# Reading the Interface of a HEPN Domain Minibinder

The target is a RiboL-PSP-HEPN domain-containing protein from Gammaproteobacteria, possibly just one domain of it. Its site is mostly helical, with a few loop residues, and mixes nonpolar side chains with charged ones.

Target sequence: MVQTATAATAAPENPTAIFDTAISDAERLLELFDKLSKPDQQANEVLKRAALVMTLTAWETFIESWLRAQVCQKLAALKGSFAGDYIQKKFTDAINRLHNPDATKVRQLSLEFLQFDVTDQWQWNNFDKQMVCTQLNKYQALRGEVVHQGRSSHDPKNPHLVKRDELDKAIRFFRELVKVTVG

The starting design is a 72-residue minibinder that meets this site with two helices: QDEESEAALEAIAEFFEIIFELEEEIDDIEDEGGDDSDEEAKEMKKELKGFFRYVVQEAEEYVERQEEKKKQ

Predicted structure:
């Protein structure tokens, strides 16, 4: 007899829980890096780049999932209608085109499909909206630089594209960004 | 042993290099644009996320083994 209580993952993961899991993986990778000898740290700079990419991937997964949840909620009353189906199709097309979500892309989607600018919520101690948007865009640009460093990730001529302490700052930044996005 | 630990760490790092090569390819596909390219990029991202998580799990196991050695 199958019991309803046997559903092992019954609670659906929310966007914040997905983000928290992914960011914890990045933190564990950095803990490994920190325990390495200095020669091993120099030989494995790629782990810092990986942590940055993991952090940005966590943000991208979060904001895509959050936008999908918010739009789904907005369209609930229109489910099955022609208008609701049309808007859902337009949103699906727009979210499928979303990559490397920076402040402009998020603002445009929230305005178009949610009728408010979610980036107006982006502020916390020592960071106003403009500072948050600027910093997010800088992290997206840095992600591009890190990914295009090539197959030879450890280049003795350019060994420190990503500084270790900047990774702690990046992780804290995205934790705060996710927090204020959810509200 | 130190040699076994170095080989494991090197393998983990090489897996991340492969991940970055795939990320670079996805960027190129997304830059082309269009419905077919966007769909292909999304499918590749889905597969890449699975590989990413696998490599993180290997790194976590490496850390656990190093911590077990310290307790001995």
């Amino acid at each position: 007899m199958v019991q309803t209580a046997t559903a092992a993952t019954a609670a659906p993961e929310n966007p914040t829980a997905i983000f928290d899991t992914a960011i914890s993986d990045a933190e564990r990778l950095l803990e490994l890096f920190d325990k390495l000898s200095k020669p091993d740290q120099q030989a494995n700079e790629v782990l810092k780049r990986a942590a940055l990419v993991m952090t940005l991937t966590a943000w991208e997964t979060f904001i895509e999932s959050w936008l999908r949840a918010q739009v789904c909620q907005k369209l609930a009353a229109l489910k099955g209608s022609f208008a609701g189906d049309y808007i859902q199709k337009k949103f699906t097309d727009a979210i499928n085109r979303l990559h490397n979500p920076d402040a402009t892309k998020v603002r445009q989607l929230s305005l178009e499909f949610l009728q408010f600018d979610v980036t107006d919520q982006w502020q916390w101690n020592n960071f106003d909206k403009q500072m948050v948007c600027t910093q997010l865009n800088k992290y997206q640009a840095l992600r591009g630089e890190v990914v295009h460093q090539g197959r030879s990730s450890h280049d003795p001529k350019n060994p420190h594209l990503v500084k270790r302490d900047e990774l702690d700052k990046a992780i804290r930044f995205f934790r705060e960004l996710v927090k204020v996005t959810v509200g | 042993q130190d040699e076994e630990s170095e080989a494991a760490l090197e393998a983990i790092a090489e897996f991340f290099e492969i991940i970055f090569e795939l990320e670079e390819e996805i960027d190129d596909i997304e830059d082309e644009g269009g419905d077919d390219s966007d769909e292909e990029a999304k499918e590749m991202k889905k597969e890449l996320k699975g590989f990413f998580r696998y490599v993180v799990q290997e790194a976590e196991e490496y850390v656990e083994r190093q911590e077990e050695k310290k307790k001995q």

All structures and binding outcomes here come from computation, not experiment. Mutations are always in the binder. Each mutant is made from, and compared with, the best design so far, initially the starting design.

## Along the first helix

Problem: Binder Glu23 forms a salt bridge with target Arg143 and rests against Val147. True or false: glutamate 23 to aspartate weakens predicted binding.

Solution: True, predicted binding becomes much weaker. Asp23 hardly reaches either target residue. The charge is unchanged, so the likely problem is length: aspartate is one carbon shorter.

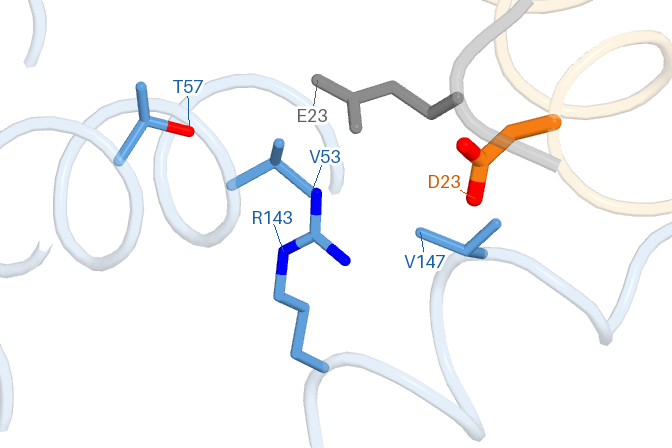
Glutamate 23 to aspartate near Arg143 and Val147, with the old side chain gray, the new one orange and target residues blue. Each close-up shows one of several predicted models, with close polar atoms joined by dashes; the text goes by what most predictions agree on, which may be fewer bonds.

Problem: Binder Asp27, one turn along, also pairs with target Arg143. Can I change aspartate 27 to tyrosine without a predicted loss of binding?

Solution: No, binding likely drops. Tyr27 lies against target Gly144 and His148, but the salt bridge is gone. The ring's packing apparently cannot replace that charge pair.

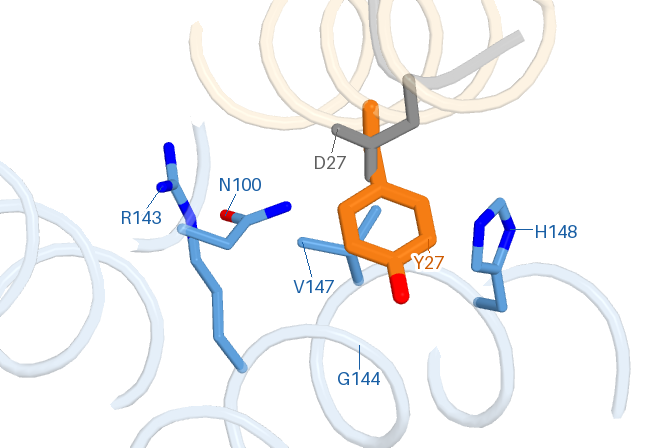
Aspartate 27 to tyrosine, with target Arg143, Gly144 and His148.

Problem: Binder Glu30 touches and hydrogen bonds to His99 in a target loop. Judge glutamate 30 to serine: does predicted binding drop?

Solution: No, it holds steady in the model. Ser30 still touches target His99, and binder Asp27 now hydrogen bonds to that residue, which may compensate. The design keeps Glu30.

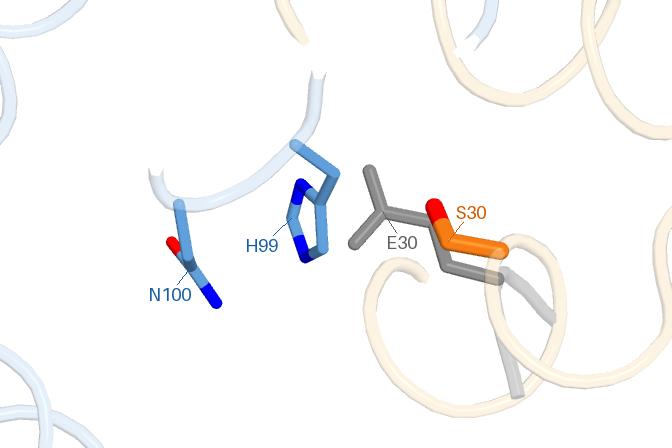
Glutamate 30 to serine, beside target His99 and Asn100.

Problem: Early in the first helix, binder Leu9 nestles against target Leu36 and Asn44. Is binding predicted to be better with leucine 9 to glutamate?

Solution: No, it is predicted to be far worse. Glu9 loses that packing and sits near target Asp40. Giving up a nonpolar contact and bringing negative charges together probably both hurt.

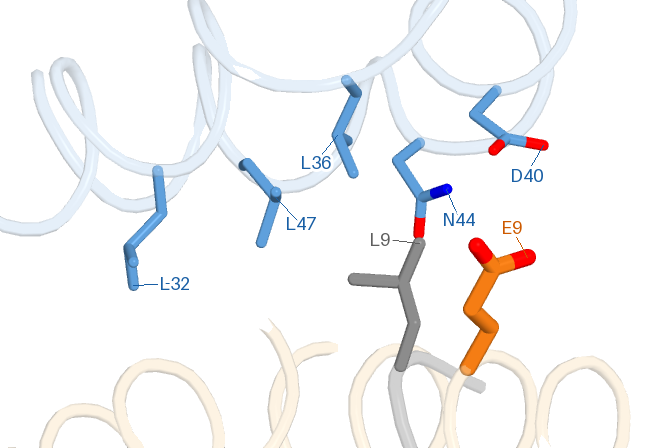
Leucine 9 to glutamate, with target Leu36, Asp40 and Asn44.

## Around target Met54 and Arg143

Problem: Binder Phe52, on the second helix, contacts target Val53 and Met54. Can you tell me whether phenylalanine 52 to methionine improves or worsens predicted binding?

Solution: It improves predicted binding, and Met52 is carried forward. Met52 keeps only the contact with target Met54, which binder Phe16 now reaches too. A flexible nonpolar chain may let this cluster settle better than a rigid ring does.

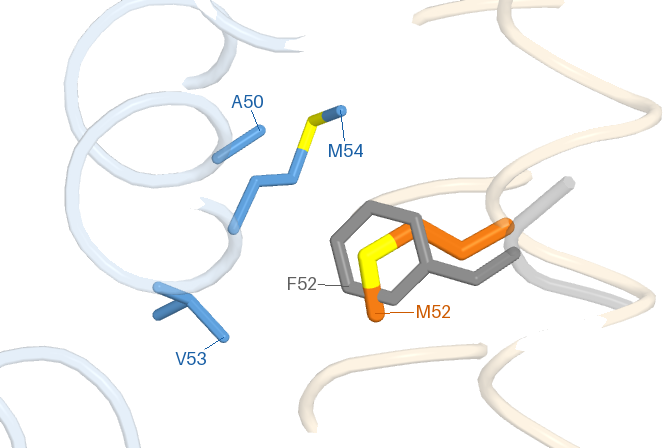
Phenylalanine 52 to methionine, with target Ala50, Val53 and Met54.

Problem: Binder Asp27 now hydrogen bonds to target His148 as well as pairing with Arg143. Is this binder improved by aspartate 27 to glycine?

Solution: It appears not; predicted binding worsens. Gly27 makes no lasting target contact, and glycine also tends to destabilize helices. Both replacements tried here lose the salt bridge, suggesting that the acid matters.

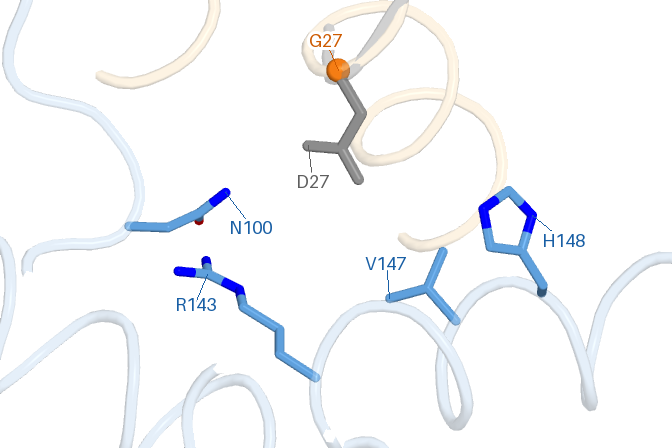
Aspartate 27 to glycine, with target Arg143 and His148.

## The middle of the second helix

Problem: Binder Val56 sits against target Asp25 and Met54. True or false: valine 56 to alanine weakens predicted binding.

Solution: False, predicted binding strengthens, and Ala56 joins the best design so far. It touches only target Asp25, while binder Glu21 gains a salt bridge with target Arg151. Alanine favors helices and may relieve crowding here.

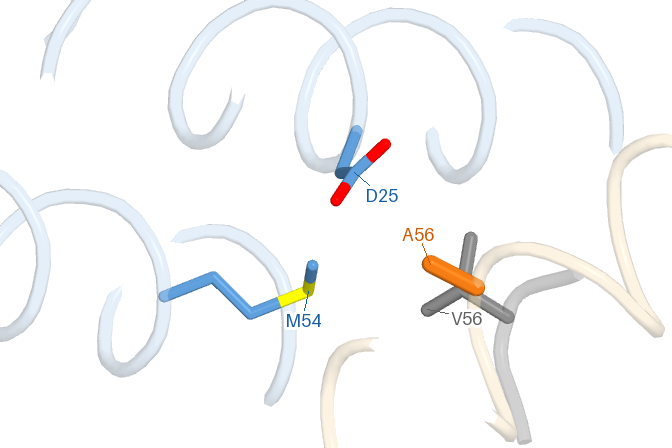
Valine 56 to alanine, with target Asp25 and Met54.

Problem: Binder Lys49 lies along target Thr57 and hydrogen bonds to Thr61. Can I change lysine 49 to arginine without a predicted loss of binding?

Solution: Yes, binding should hold steady in the prediction. The arginine exchanges those contacts for salt bridges with target Glu60 and Glu64, apparently an even trade. This mutant is not carried forward.

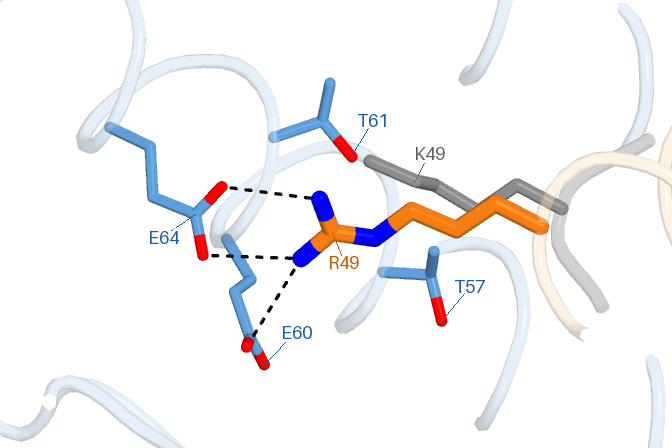
Lysine 49 to arginine, with target Thr57, Glu60, Thr61 and Glu64.

Problem: Binder Ala56 touches target Asp25. Judge alanine 56 to tyrosine: does predicted binding drop?

Solution: Yes, predicted binding drops sharply. The model cannot place this binder with confidence, so no new contacts can be read. Since alanine also outperforms valine, a tight space that excludes the large ring is a plausible explanation.

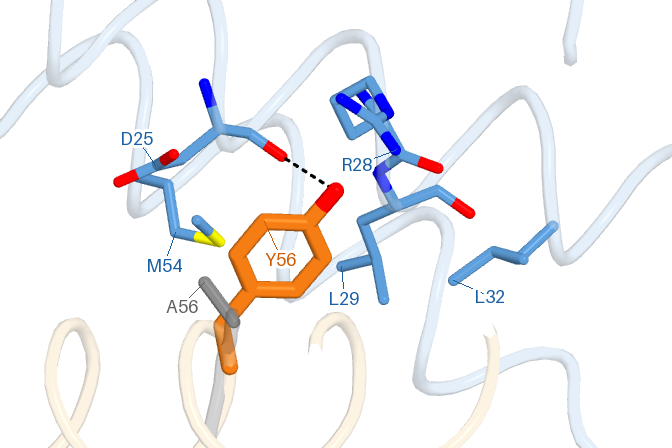
Alanine 56 to tyrosine, with target Asp25, Arg28, Leu29 and Met54.

## Across both helices

Problem: Binder Phe20 contacts target Val46, Arg49, Ala50 and Val53. Binder Glu24 touches target His148, and binder Lys49 meets target Thr57 and Thr61. Is binding predicted to be better with phenylalanine 20 to leucine, glutamate 24 to valine and lysine 49 to arginine together?

Solution: Yes, it is predicted to be better, and all three mutations are kept. Leu20 retains target Arg49 and Val53, Val24 spreads across target Val147, His148 and Arg151, and the new arginine lies along the threonines. Added nonpolar packing may help, but no single mutation can take the credit; the arginine alone was neutral.

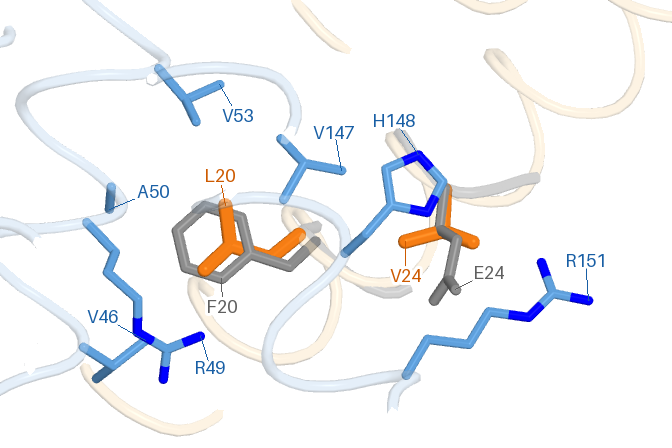
Phenylalanine 20 to leucine and glutamate 24 to valine, with target Arg49, Val53, Val147, His148 and Arg151.

Problem: Binder Met52 now touches target Met54 and Thr57. Can you tell me whether methionine 52 to aspartate improves or worsens predicted binding?

Solution: It worsens predicted binding. Asp52 keeps only target Met54, and binder Phe16 loses target Leu47. A short, charged side chain probably suits this nonpolar neighborhood poorly.

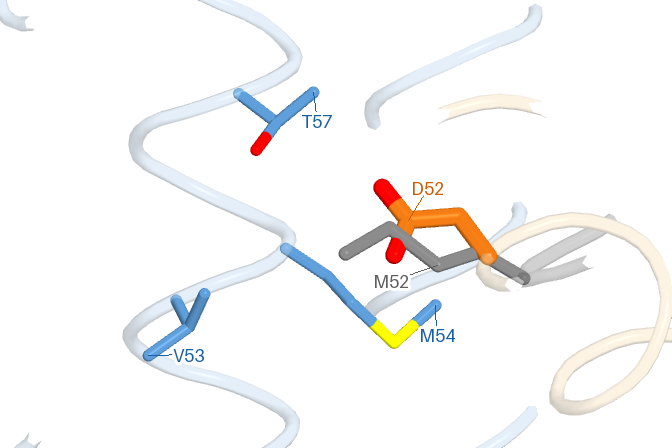
Methionine 52 to aspartate, with target Val53, Met54 and Thr57.

Problem: Binder Leu9 contacts target Leu36, Asp40 and Asn44, while Val24 covers target Val147, His148 and Arg151. Binder Lys42 pairs with target Glu64, touches Asn96 and His99, and hydrogen bonds to the Leu98 backbone. Is this binder improved by combining leucine 9 to asparagine, valine 24 to tyrosine and lysine 42 to leucine?

Solution: It appears not; predicted binding worsens greatly. Asn9 only grazes the target, Tyr24 keeps the same neighbors, and Leu42 retains just target Asn96. Lost packing at position 9 and lost polar bonds at 42 are plausible causes, though their shares cannot be separated.

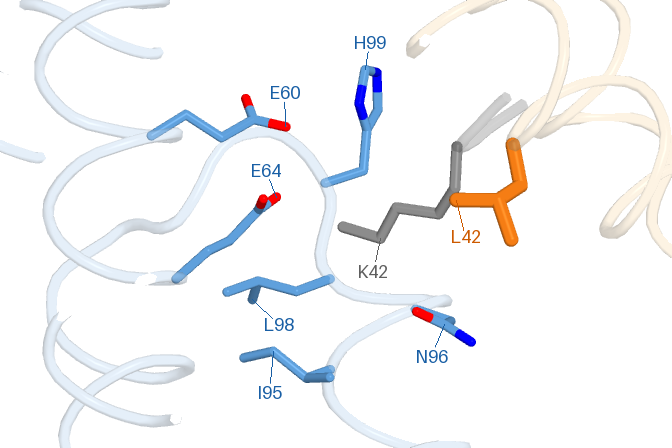
Lysine 42 to leucine, with target Glu64, Asn96, Leu98 and His99.

## Around target Asp25 and Arg151

Problem: Binder Arg53 touches target Thr21 and pairs with Asp25, but also lies near the positive target Arg28. True or false: arginine 53 to serine weakens predicted binding.

Solution: False; predicted binding barely shifts. Ser53 hydrogen bonds to target Asp25. That bond and the removal of a repulsion may offset the lost salt bridge. The design keeps Arg53.

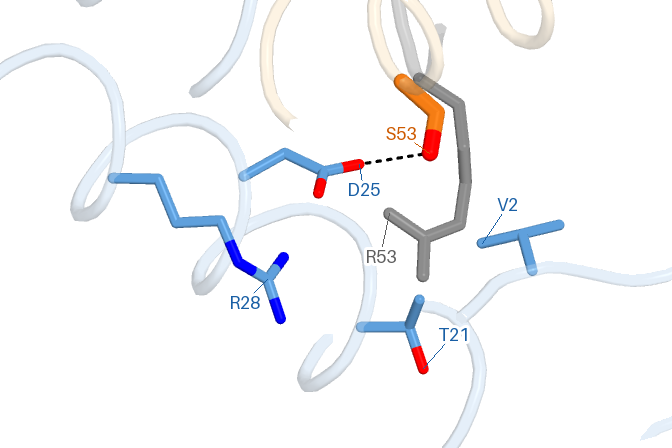
Arginine 53 to serine, with target Thr21, Asp25 and Arg28.

Problem: Binder Val24 touches target Val147, His148 and Arg151; binder Arg53 pairs with target Asp25; and binder Val63 meets target Glu31, Leu32 and Lys35. Can I combine valine 24 to aspartate, arginine 53 to glutamate and valine 63 to glycine without a predicted loss of binding?

Solution: Yes, binding is expected to stay about the same. Asp24 keeps only target Val147, Glu53 has no stable partner, and Gly63 just brushes target Leu32. Despite a few gains elsewhere, the contacts do not explain this tolerance. The mutant is set aside.

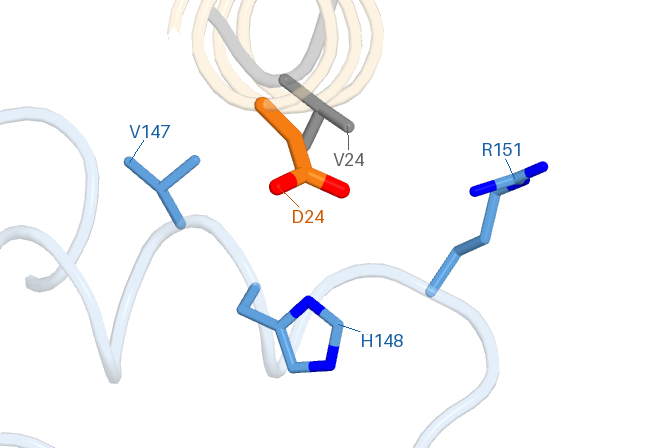
Valine 24 to aspartate, with target Val147, His148 and Arg151.

Problem: Binder Arg53 and Ala56 both contact target Asp25, while binder Ala59 skims target Leu29 and Leu32. Judge arginine 53 to leucine, alanine 56 to valine and alanine 59 to serine together: does predicted binding drop?

Solution: Yes, it drops in the model. Leu53 scarcely meets target Asp25, and Ser59 remains peripheral. Val56 regains target Met54 as binder Phe16 loses it. This fits the earlier preference for alanine at 56, although the other mutations may contribute.

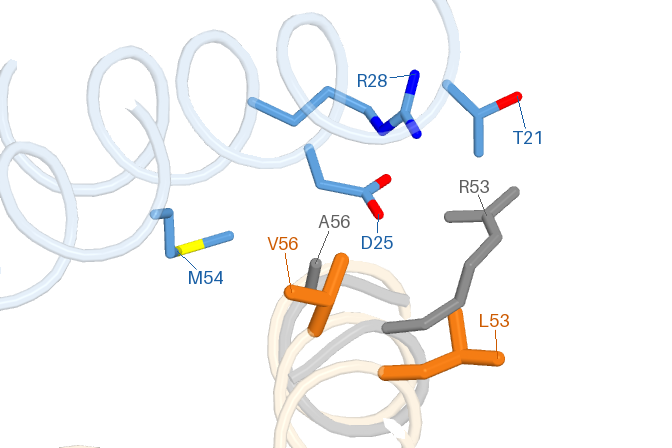
Alanine 56 to valine and arginine 53 to leucine, with target Thr21, Asp25, Arg28 and Met54.

## Around target Leu29 and Leu36

Problem: Binder Leu9 contacts target Leu36, Asp40 and Asn44. Binder Phe16 sits among target Leu29, Leu47, Ala50 and Met54, and binder Glu60 pairs with target Arg28. Is binding predicted to be better with leucine 9 to arginine, phenylalanine 16 to glutamate and glutamate 60 to asparagine?

Solution: No, it is predicted to be far worse, and the binder adopts a different pose. Arg9 hydrogen bonds to target Asn44, Glu16 pairs with target Arg49, and Asn60 touches target Asp25. The new polar bonds probably cannot replace the nonpolar anchors and original salt bridge, but no mutation is isolated.

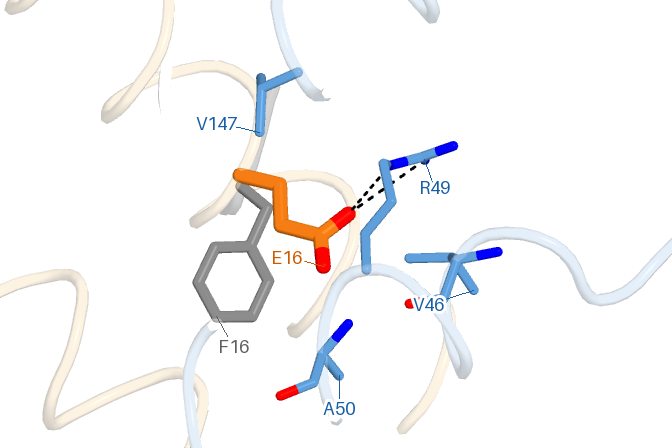
Phenylalanine 16 to glutamate, with the old binder laid onto the new pose, near target Val46, Arg49, Ala50 and Val147.

## What the target wants

The best design overall carries phenylalanine 20 to leucine, glutamate 24 to valine, lysine 49 to arginine, phenylalanine 52 to methionine and valine 56 to alanine. Its modelled interface is confident, and it is predicted to bind far better than the start.

Final sequence: QDEESEAALEAIAEFFEIILELEVEIDDIEDEGGDDSDEEAKEMKKELRGFMRYVAQEAEEYVERQEEKKKQ

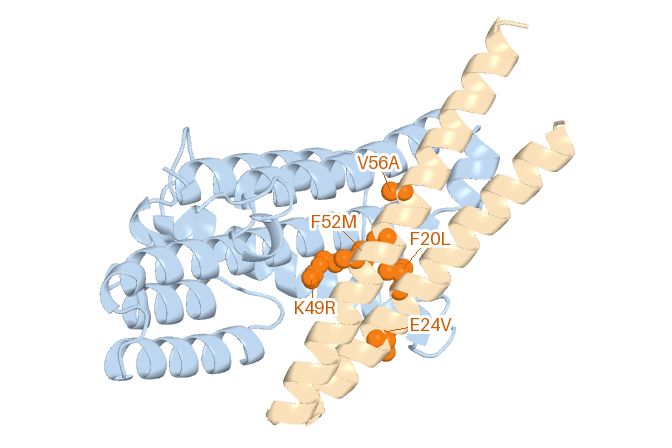
The final complex, with the target pale blue, the binder pale orange and side chains that differ from the start as orange spheres.

The predictions favor well-fitted nonpolar side chains on the binder: leucine at 9 against target Leu36, flexible methionine at 52 against target Met54, and small alanine at 56. Phe16 appears to anchor this surface, though it was changed only alongside other mutations. Leu20 and Val24 likewise have support only as part of a group.

They also favor acids facing target Arg143: glutamate at binder position 23, for its reach, and aspartate at 27. Binder Lys42 seems worth keeping for target Glu64 and the nearby loop, on less direct evidence. Binder positions 30 and 53 tolerate serine, and 49 accepts lysine or arginine.

The predictions argue against polar or charged residues at binder position 9, aspartate at 52, bulk at 56, shortening Glu23 and removing the acid at 27.